The target is guanylate kinase, the enzyme that phosphorylates GMP to GDP.

Target sequence: MNQLRTLIDTYSPSQATTTLVQEAQIVLLVGISGAGKDTIKKRLLAQGGFYDIVSHTTRAPRVNNGQPEVDGVDYHFVTDSQVADMLHQQAFIEAKYVHGTVYGTSVAELTKAQQLGKVAITDIDVQGVAEYKEIAPHTVAIFLLPPDFATWQQRLKQRYASEEDFLAEWPKRRASAITELERALMVPYYHFVVNDDLELATHVVGKIATKPDLFTRKDDEARLAARDILVEIQRHRG

Starting binder, a 72-residue miniprotein: MIEINARVRGFDIHVIARPPGYDRDRYTYRVIIGPRYYEEDGRRYLRVLFTIVLTDRDGRKDFYFVFVMIPL

Co-folded model of the target and the binder:
């Protein structure tokens, strides 16, 4: 029996953690594959004022483009036993179990951002955003989009050595994007941002991160773009 | 048509929506209400997003949005 799954399914953060999350400036960055999420985050971190929340994971470090992942930079790579201890100590803001792997955000990372006086920014999936929103509705959730379906598909194709390799992966990428877009559109709290011009998109994300109430009109336009992309993805498989 | 009556942050709001192609024999619907405060040119507003989620018989979803701006 997997005790770790049970611990995660029943986990609640402490009241002190809930207070910390409610008081901290936190930006939750979400997007479909190929939307430019990593690039925008890197640019924001380079500007200063943001602290990258490094997640914990039980998966092993990978090698990406000849570069091994680094403990404390890409993830805090931990064992199942360490995660269980952290869950018992209420050391997570959120944690989830995905296909035999745990991913989670620690209280310690958020405390560090607050001590530095920086806005915490983290990559998270739509499920993790829902968990944050339950305990701290004012946390800022940003969903990044490509400009349109055609541009998105073109950007995805560029990541594969051949059209055949792309076509083999396309059903999986399509299904994931449908799920992510539907979940994001089913709730009222996402700020949608279209990444067409990288510099402009980075600026908009930065502004939403610090003054989210001032960008409702742009959110509305981008939300329509998200719906249009979803409709196109649904049409392109039958 | 879809008629929505909601009390949101002290305001009574009545919305009549006619999503293109909506047919109650072909779709079910669900309404999600998202209020948010908004500022423009020194004026404050309550902006209420009504998301109408249409689900067809195959489980495919479509989305129709109604935005209501109430000056504060």
């Amino acid at each position: 029996m997997n005790q770790l799954r049970t611990l995660i399914d029943t986990y609640s953060p402490s009241q002190a953690t809930t207070t910390l999350v409610q008081e901290a400036q936190i930006v939750l960055l979400v997007g479909i594959s190929g939307a430019g999420k990593d690039t925008i985050k890197k640019r924001l971190l380079a500007q200063g004022g943001f602290y990258d929340i490094v997640s914990h994971t039980t998966r092993a470090p990978r090698v990406n483009n000849g570069q091994p992942e680094v403990d404390g930079v890409d993830y805090h790579f931990v064992t199942d036993s360490q995660v269980a201890d952290m869950l018992h100590q209420q050391a997570f803001i959120e944690a989830k179990y995905v296909h035999g792997t745990v991913y989670g955000t620690s209280v310690a990372e958020l405390t560090k951002a607050q001590q530095l006086g920086k806005v915490a920014i983290t990559d998270i999936d739509v499920q993790g955003v829902a968990e944050y929103k339950e305990i701290a509705p004012h946390t800022v959730a940003i969903f990044l989009l490509p400009p349109d379906f055609a541009t998105w598909q073109q950007r995805l194709k560029q990541r594969y050595a051949s059209e055949e390799d792309f076509l083999a992966e396309w059903p999986k990428r399509r299904a994931s994007a449908i799920t992510e877009l539907e979940r994001a559109l089913m709730v009222p709290y996402y700020h949608f941002v279209v990444n067409d011009d990288l510099e402009l998109a980075t600026h908009v994300v930065g502004k939403i991160a610090t003054k989210p109430d001032l960008f409702t009109r742009k959110d509305d336009e981008a939300r329509l773009a998200a719906r249009d992309i979803l409709v196109e993805i649904q049409r392109h498989r039958g | 048509m879809i008629e929505i009556n909601a009390r949101v942050r002290g305001f009574d709001i009545h919305v009549i929506a006619r999503p293109p192609g909506y047919d109650r024999d072909r779709y079910t619907y669900r309404v999600i209400i998202g209020p948010r405060y908004y500022e423009e040119d020194g004026r404050r507003y309550l902006r209420v997003l009504f998301t109408i989620v249409l689900t067809d018989r195959d489980g495919r979803k479509d989305f129709y949005f109604v935005f209501v701006m109430i000056p504060l």

The site is helical on either side of a loop-rich stretch. The helices present Glu182, Leu185, Met186 and a surface running from Arg217 to Gln234, while loops supply Pro188 and Pro212 to Thr216. The binder meets it with strands 3 to 5. Below, residues numbered up to 72 are the binder's, and higher numbers are the target's. All structures and binding outcomes here are computed, and none has been measured. Each design is compared with its parent, the best design so far.

## Design 1: positions 38 and 65

We mutate tyrosine 38 to methionine and phenylalanine 65 to leucine. Tyr38 rests on the target's Thr216 and hydrogen-bonds to Arg217, and Phe65 lies across Arg223, Leu224 and Arg227. With these mutations, predicted affinity falls sharply, and no reliable complex emerges. Two aromatic rings go at once, so either loss could be responsible.

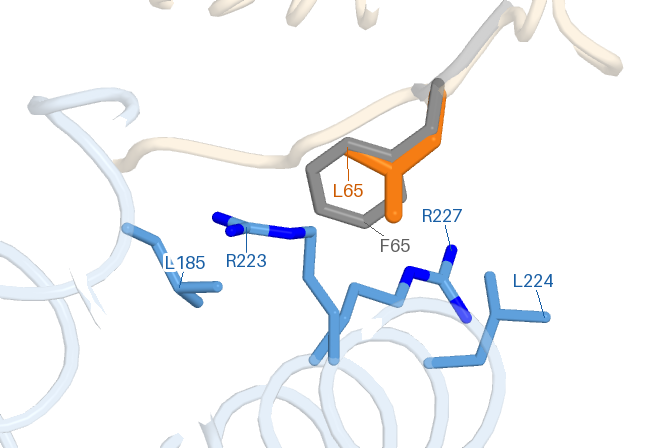
Phenylalanine 65 to leucine, overlaid on the parent's pose near Leu185, Arg223, Leu224 and Arg227, with the old side chain gray, the new one orange and the target blue. Here and below, any dashes link polar atoms that lie close in one sampled model; only those that persist from model to model count as bonds in the text.

## Design 2: positions 34 and 61

We change glycine 34 to methionine and lysine 61 to isoleucine. Gly34 grazes Pro188, while Lys61 leans on Glu182 and Met186 and makes a backbone hydrogen bond to Gln234. When these enter the parent, predicted binding is essentially unchanged. Met34 reaches Met186, Val187 and Pro188 for no net gain. Ile61 keeps the lysine's contacts, suggesting that they do not need its charge.

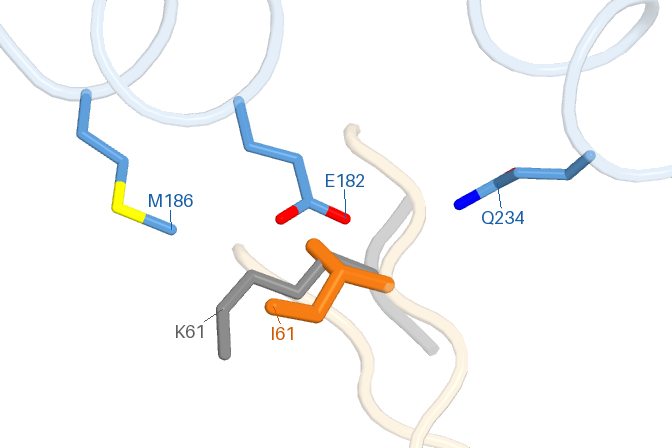
Lysine 61 to isoleucine, beside the target's Glu182, Met186 and Gln234.

## Design 3: positions 37 and 65

Tyrosine 37, which skims Asp213 and Thr216, goes to arginine, and phenylalanine 65, on the Leu224 patch, to glutamate. This binder is predicted to underperform the parent badly, with no credible docking. Glutamate might seem a match for Arg223 and Arg227, but the ring probably uses their aliphatic stems, which a carboxylate covers poorly. Arg37 may also contribute.

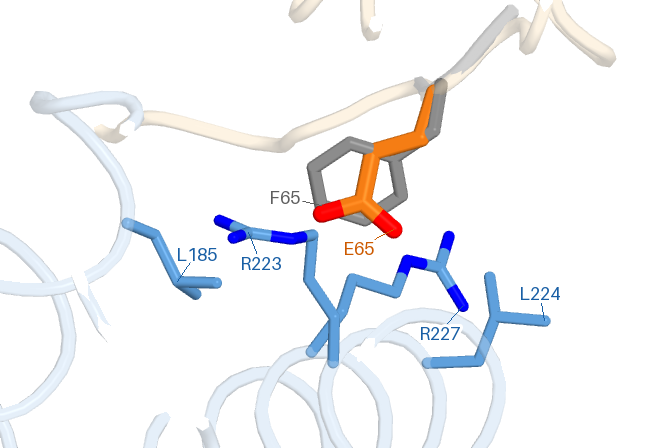
Phenylalanine 65 to glutamate, overlaid on the parent's pose near Leu185, Arg223, Leu224 and Arg227.

## Design 4: positions 40 and 51

Here we mutate glutamate 40 to serine and threonine 51 to valine. Glu40 forms a salt bridge with Arg217, and Thr51 just brushes Leu185. According to the prediction, the pair makes the binder far worse at holding the target, and its placement becomes uncertain. Serine gives up the ion pair and valine a hydroxyl, and this design cannot separate the two.

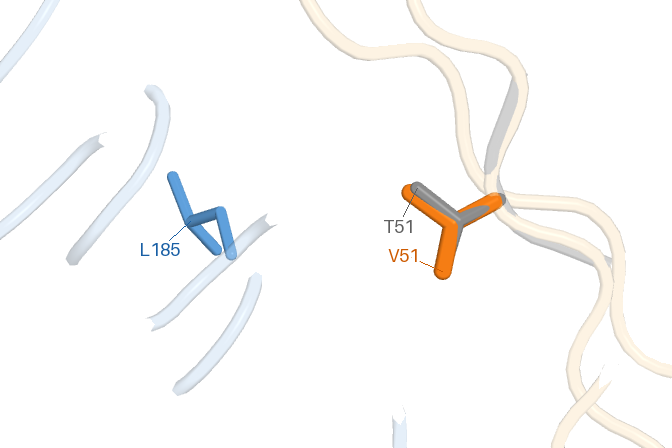
Threonine 51 to valine, overlaid on the parent's pose beside Leu185.

## Design 5: positions 36 and 51

Arginine 36 goes to histidine, and threonine 51, at the edge of Leu185, to phenylalanine. Arg36 hydrogen-bonds to His191 and the Pro188 backbone and pairs with Asp219, despite the like charge of nearby Arg223. Computed binding goes down steeply, leaving no dependable complex. Histidine probably lacks the reach and charge for that network, and a ring at 51 may not fit.

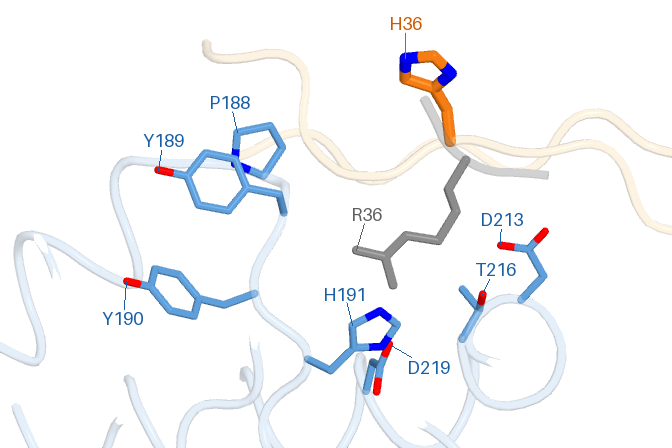
Arginine 36 to histidine, overlaid on the parent's pose near Pro188, His191 and Asp219.

## Design 6: positions 33 and 67

We change isoleucine 33 to alanine and phenylalanine 67 to tryptophan. Ile33 has only a glancing contact with Pro188, and Phe67 rests against Asp220. With these mutations, predicted affinity drops a long way, and the binder finds no convincing seat. The indole may be too bulky, or trimming Ile33 may loosen the binder's own fold.

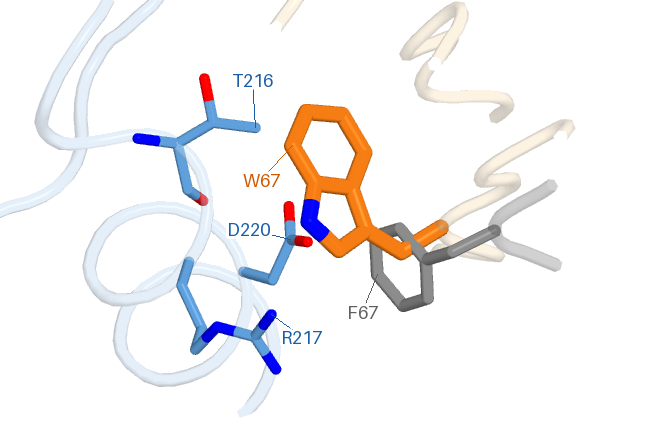
Phenylalanine 67 to tryptophan, overlaid on the parent's pose near Thr216, Arg217 and Asp220.

## Design 7: positions 37 and 65

Tyrosine 37, lightly touching Asp213 and Thr216, goes to leucine, and phenylalanine 65, spanning Arg223, Leu224 and Arg227, to glutamine. When these are introduced, predicted binding is greatly weakened, with no trustworthy complex. Leucine, glutamate and glutamine at 65 have now all accompanied a collapse. I infer that this patch favors a broad, flat ring, although each design carries a second mutation.

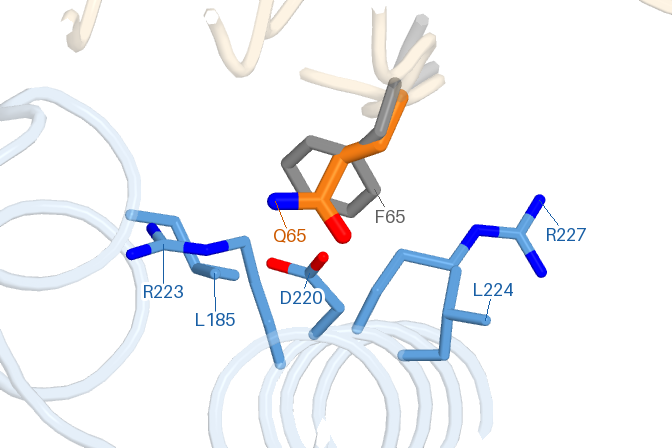
Phenylalanine 65 to glutamine, overlaid on the parent's pose near Arg223, Leu224 and Arg227.

## Design 8: positions 30 and 40

We mutate arginine 30 to lysine and glutamate 40 to lysine. Arg30 lies against Met186, and Glu40 pairs with Arg217. This binder is predicted to roughly match the parent. Lys30 still meets Met186, Lys40 has no lasting target contact, and Tyr38 picks up Leu214. The salt bridge looks dispensable, which turns suspicion in design 4 toward Val51.

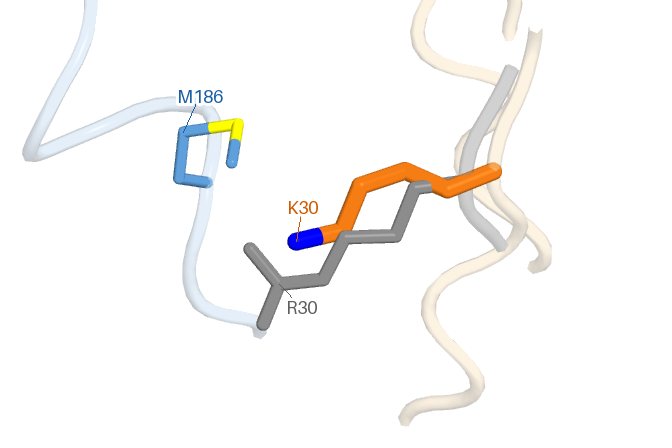
Arginine 30 to lysine, beside the target's Met186.

## Design 9: positions 49 and 62

Leucine 49, which sits against Arg223, goes to lysine, and aspartate 62, which pairs with Arg227, to serine. According to the prediction, the binder becomes much worse at holding the target and cannot be reliably placed. Lysine would bring positive charge up to an arginine just as serine removes a favorable ion pair. Either could matter.

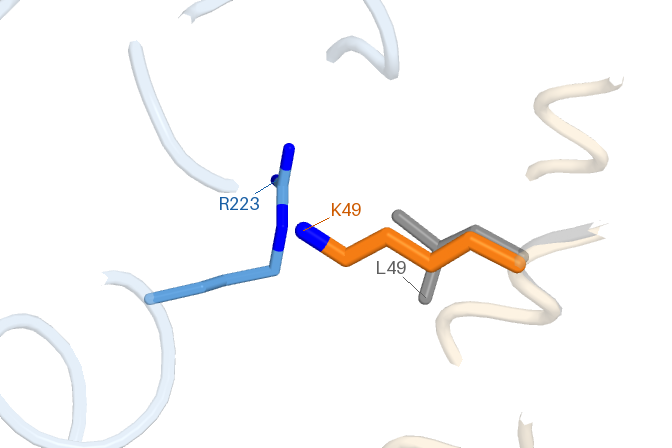
Leucine 49 to lysine, overlaid on the parent's pose beside Arg223.

## Design 10: positions 36 and 47

We change arginine 36 and arginine 47 to proline. Arg36 engages Pro188, His191 and Asp219, while Arg47 lies on Thr216 and pairs with Asp220. Computed binding goes down heavily, with no settled docking. Both salt bridges are forfeited, and proline, lacking an amide hydrogen, may also disrupt the pairing of these strands.

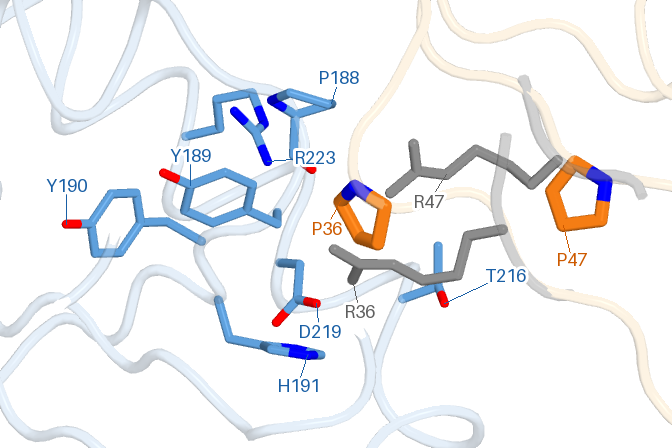
Arginines 36 and 47 to proline, overlaid on the parent's pose near Pro188, His191, Thr216, Asp219 and Arg223.

## Design 11: positions 11 and 14

Phenylalanine 11 goes to tyrosine and histidine 14 to proline. Both lie in strand 2, without steady target contacts. With these mutations, predicted affinity rises, and this design becomes the parent. Neither new residue engages the target, and Arg36 even loses its hydrogen bond to Pro188, so the contacts do not explain the gain. An effect through the binder's fold is possible.

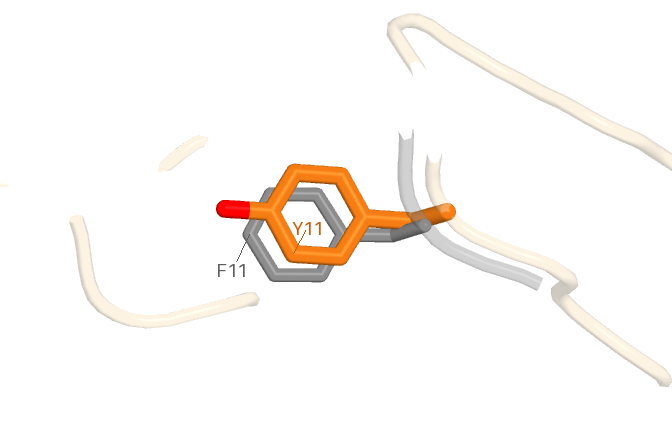
Phenylalanine 11 to tyrosine, with no target residue near enough to draw.

## Design 12: positions 38 and 63

We mutate tyrosine 38 to threonine and phenylalanine 63 to tyrosine. In this parent, Tyr38 covers Phe215 and Thr216, and Phe63 nestles among Glu182, Leu185, Met186 and Leu230. When the pair is introduced, predicted binding is weakened. Thr38 loses hold of the loop, presumably because it is too short. Tyr63 trades Glu182 for Arg227, and Lys61 loses its contacts, so both regions are disturbed.

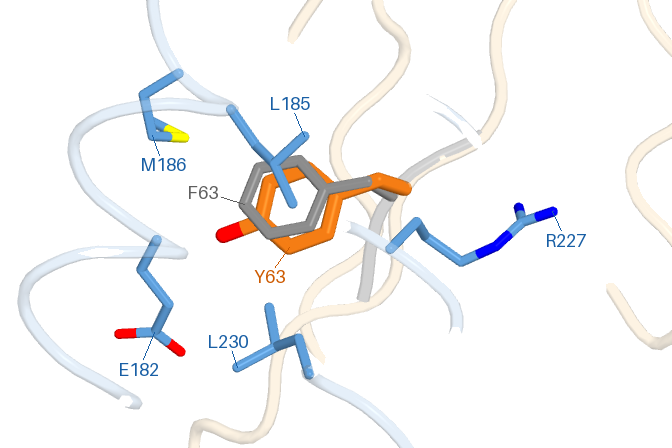
Phenylalanine 63 to tyrosine, among Glu182, Leu185, Met186, Arg227 and Leu230.

## Design 13: positions 61 and 62

Lysine 61 goes to leucine and aspartate 62 to serine. Lys61 touches Glu182, Met186 and Gln234, and Asp62 pairs with Arg227. This binder is predicted to perform about as well as the parent. Leu61 keeps Glu182 and Met186, but the Gln234 hydrogen bond and the salt bridge disappear, perhaps offset by new contacts from Ile32 and Pro35 around Pro188. Since Ser62 is tolerated here, Lys49 is the likelier culprit in design 9.

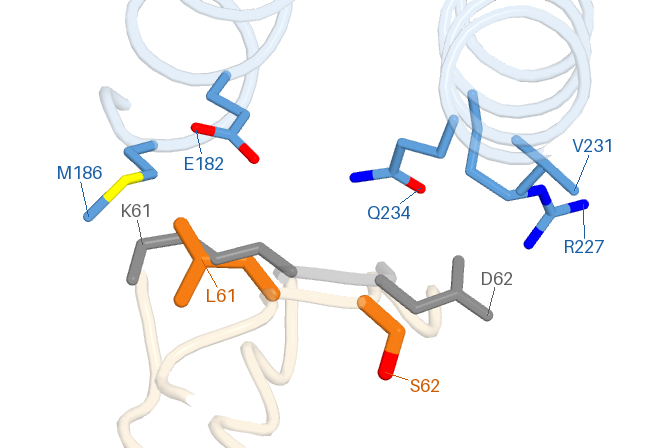
Lysine 61 to leucine and aspartate 62 to serine, near Glu182, Met186, Arg227 and Gln234.

## Design 14: positions 36 and 37

We change arginine 36 to tyrosine and tyrosine 37 to valine. Arg36 now lies on Phe215 and pairs with Asp220, and Tyr37 bonds to Phe215 backbone to backbone. According to the prediction, the binder is far worse at holding the target, with no clear binding mode. Like histidine and proline, tyrosine at 36 cannot supply a long, positive side chain for the aspartates. Yet every replacement of Tyr37 has also fared badly, so the blame is uncertain.

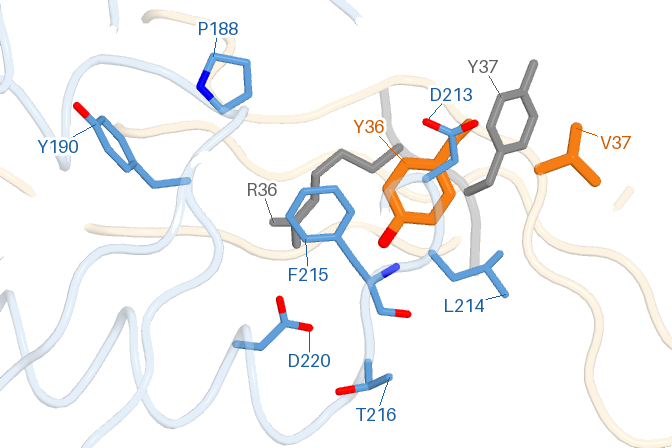
Arginine 36 to tyrosine and tyrosine 37 to valine, overlaid on the parent's pose near Pro188, Phe215 and Asp220.

## Design 15: positions 30 and 69

Arginine 30, now only grazing Met186, goes to isoleucine, and methionine 69, which has no lasting target contact, to proline. Computed binding goes up, and this design becomes the parent. Ile30 is just as peripheral, and Pro69 does not engage the target. Elsewhere, Arg36 regains its hydrogen bond to Pro188, and Tyr38 settles against Asp220 and hydrogen-bonds to it. The benefit is probably indirect, and I cannot assign it to either mutation.

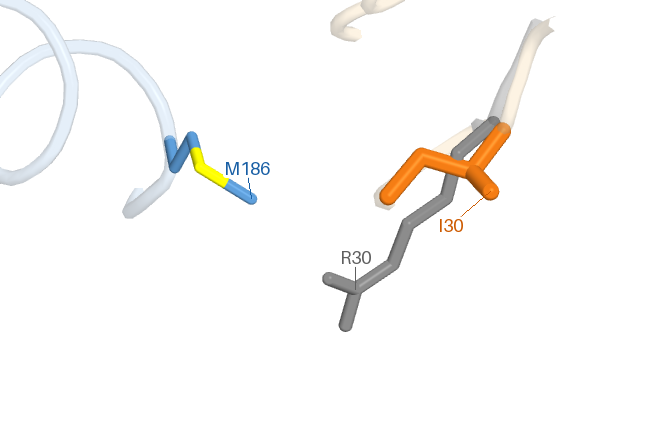
Arginine 30 to isoleucine, beside the target's Met186.

## Design 16: positions 39 and 51

We mutate glutamate 39 to asparagine and threonine 51 to valine. Glu39 rests on Leu214 and bonds backbone to backbone with Phe215, while Thr51 brushes Leu185. With these mutations, predicted affinity falls steeply, and no reliable complex forms. Asparagine could unsettle the backbone pairing, but every design replacing Thr51 has collapsed. Its slight contact does not explain that, though both replacements lack its hydroxyl.

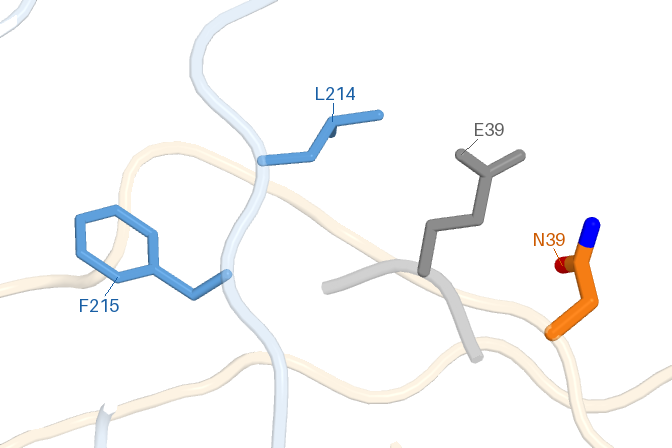
Glutamate 39 to asparagine, overlaid on the parent's pose near Leu214 and Phe215.

## Design 17: positions 61 and 63

Lysine 61 goes to arginine and phenylalanine 63 to tyrosine. Lys61 touches Glu182 and Gln234, and Phe63 sits among Glu182, Leu185, Met186 and Leu230, its backbone bonded to Arg227. When these enter the parent, predicted binding is weakened. Arg61 forms a salt bridge with Glu182 but lets go of Gln234, and Arg60 loses its packing there. Tyr63 keeps the old contacts, yet both designs carrying it decline, hinting that a hydroxyl suits this largely hydrophobic patch poorly.

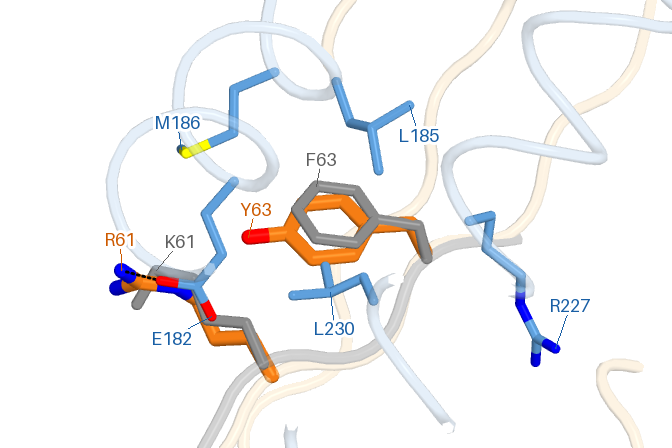
Phenylalanine 63 to tyrosine and lysine 61 to arginine, near Glu182, Leu185, Met186, Arg227 and Leu230.

## What the target favors

The best binder is design 15, which carries Tyr11, Pro14, Ile30 and Pro69. It has a confidently modelled interface and is predicted to bind far better than the start.

Final sequence: MIEINARVRGYDIPVIARPPGYDRDRYTYIVIIGPRYYEEDGRRYLRVLFTIVLTDRDGRKDFYFVFVPIPL

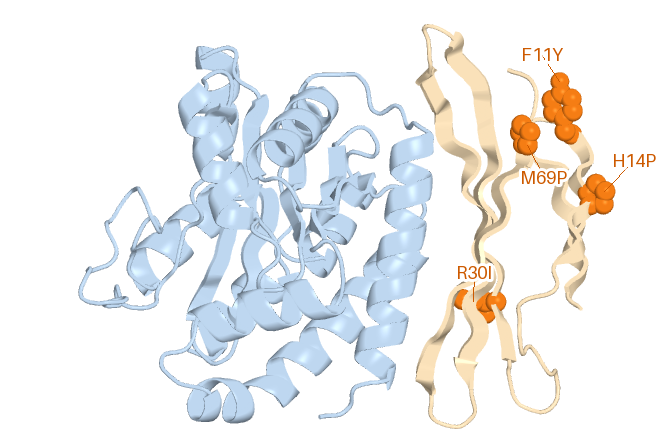
The final complex, with the target pale blue, the binder pale orange and the mutated side chains as orange spheres.

Because mutations came in pairs, the lessons for single positions are inferences. On the helices, the predictions favor Phe63 against Leu185, Met186 and Leu230, Phe65 across Leu224 and the stems of Arg223 and Arg227, and Phe67 beside Asp220. Nonpolar Leu49 suits Pro188 and Arg223, and Thr51 is best kept. Toward the loop, they favor Arg36 and Arg47 pairing with Asp220, a tyrosine at 38 covering Phe215 and Thr216, and Tyr37 and Glu39 bonding to the Phe215 backbone.

The predictions disfavor smaller or polar residues at 65, a hydroxyl at 63, extra bulk at 67, positive charge at 49 and prolines at 36 and 47. Positions 30, 40, 61 and 62 are more forgiving, and the salt bridges to Arg217 and Arg227 appear optional. Both predicted gains come from residues with little or no target contact, so the predictions favor preserving the contact residues and varying the scaffold around them.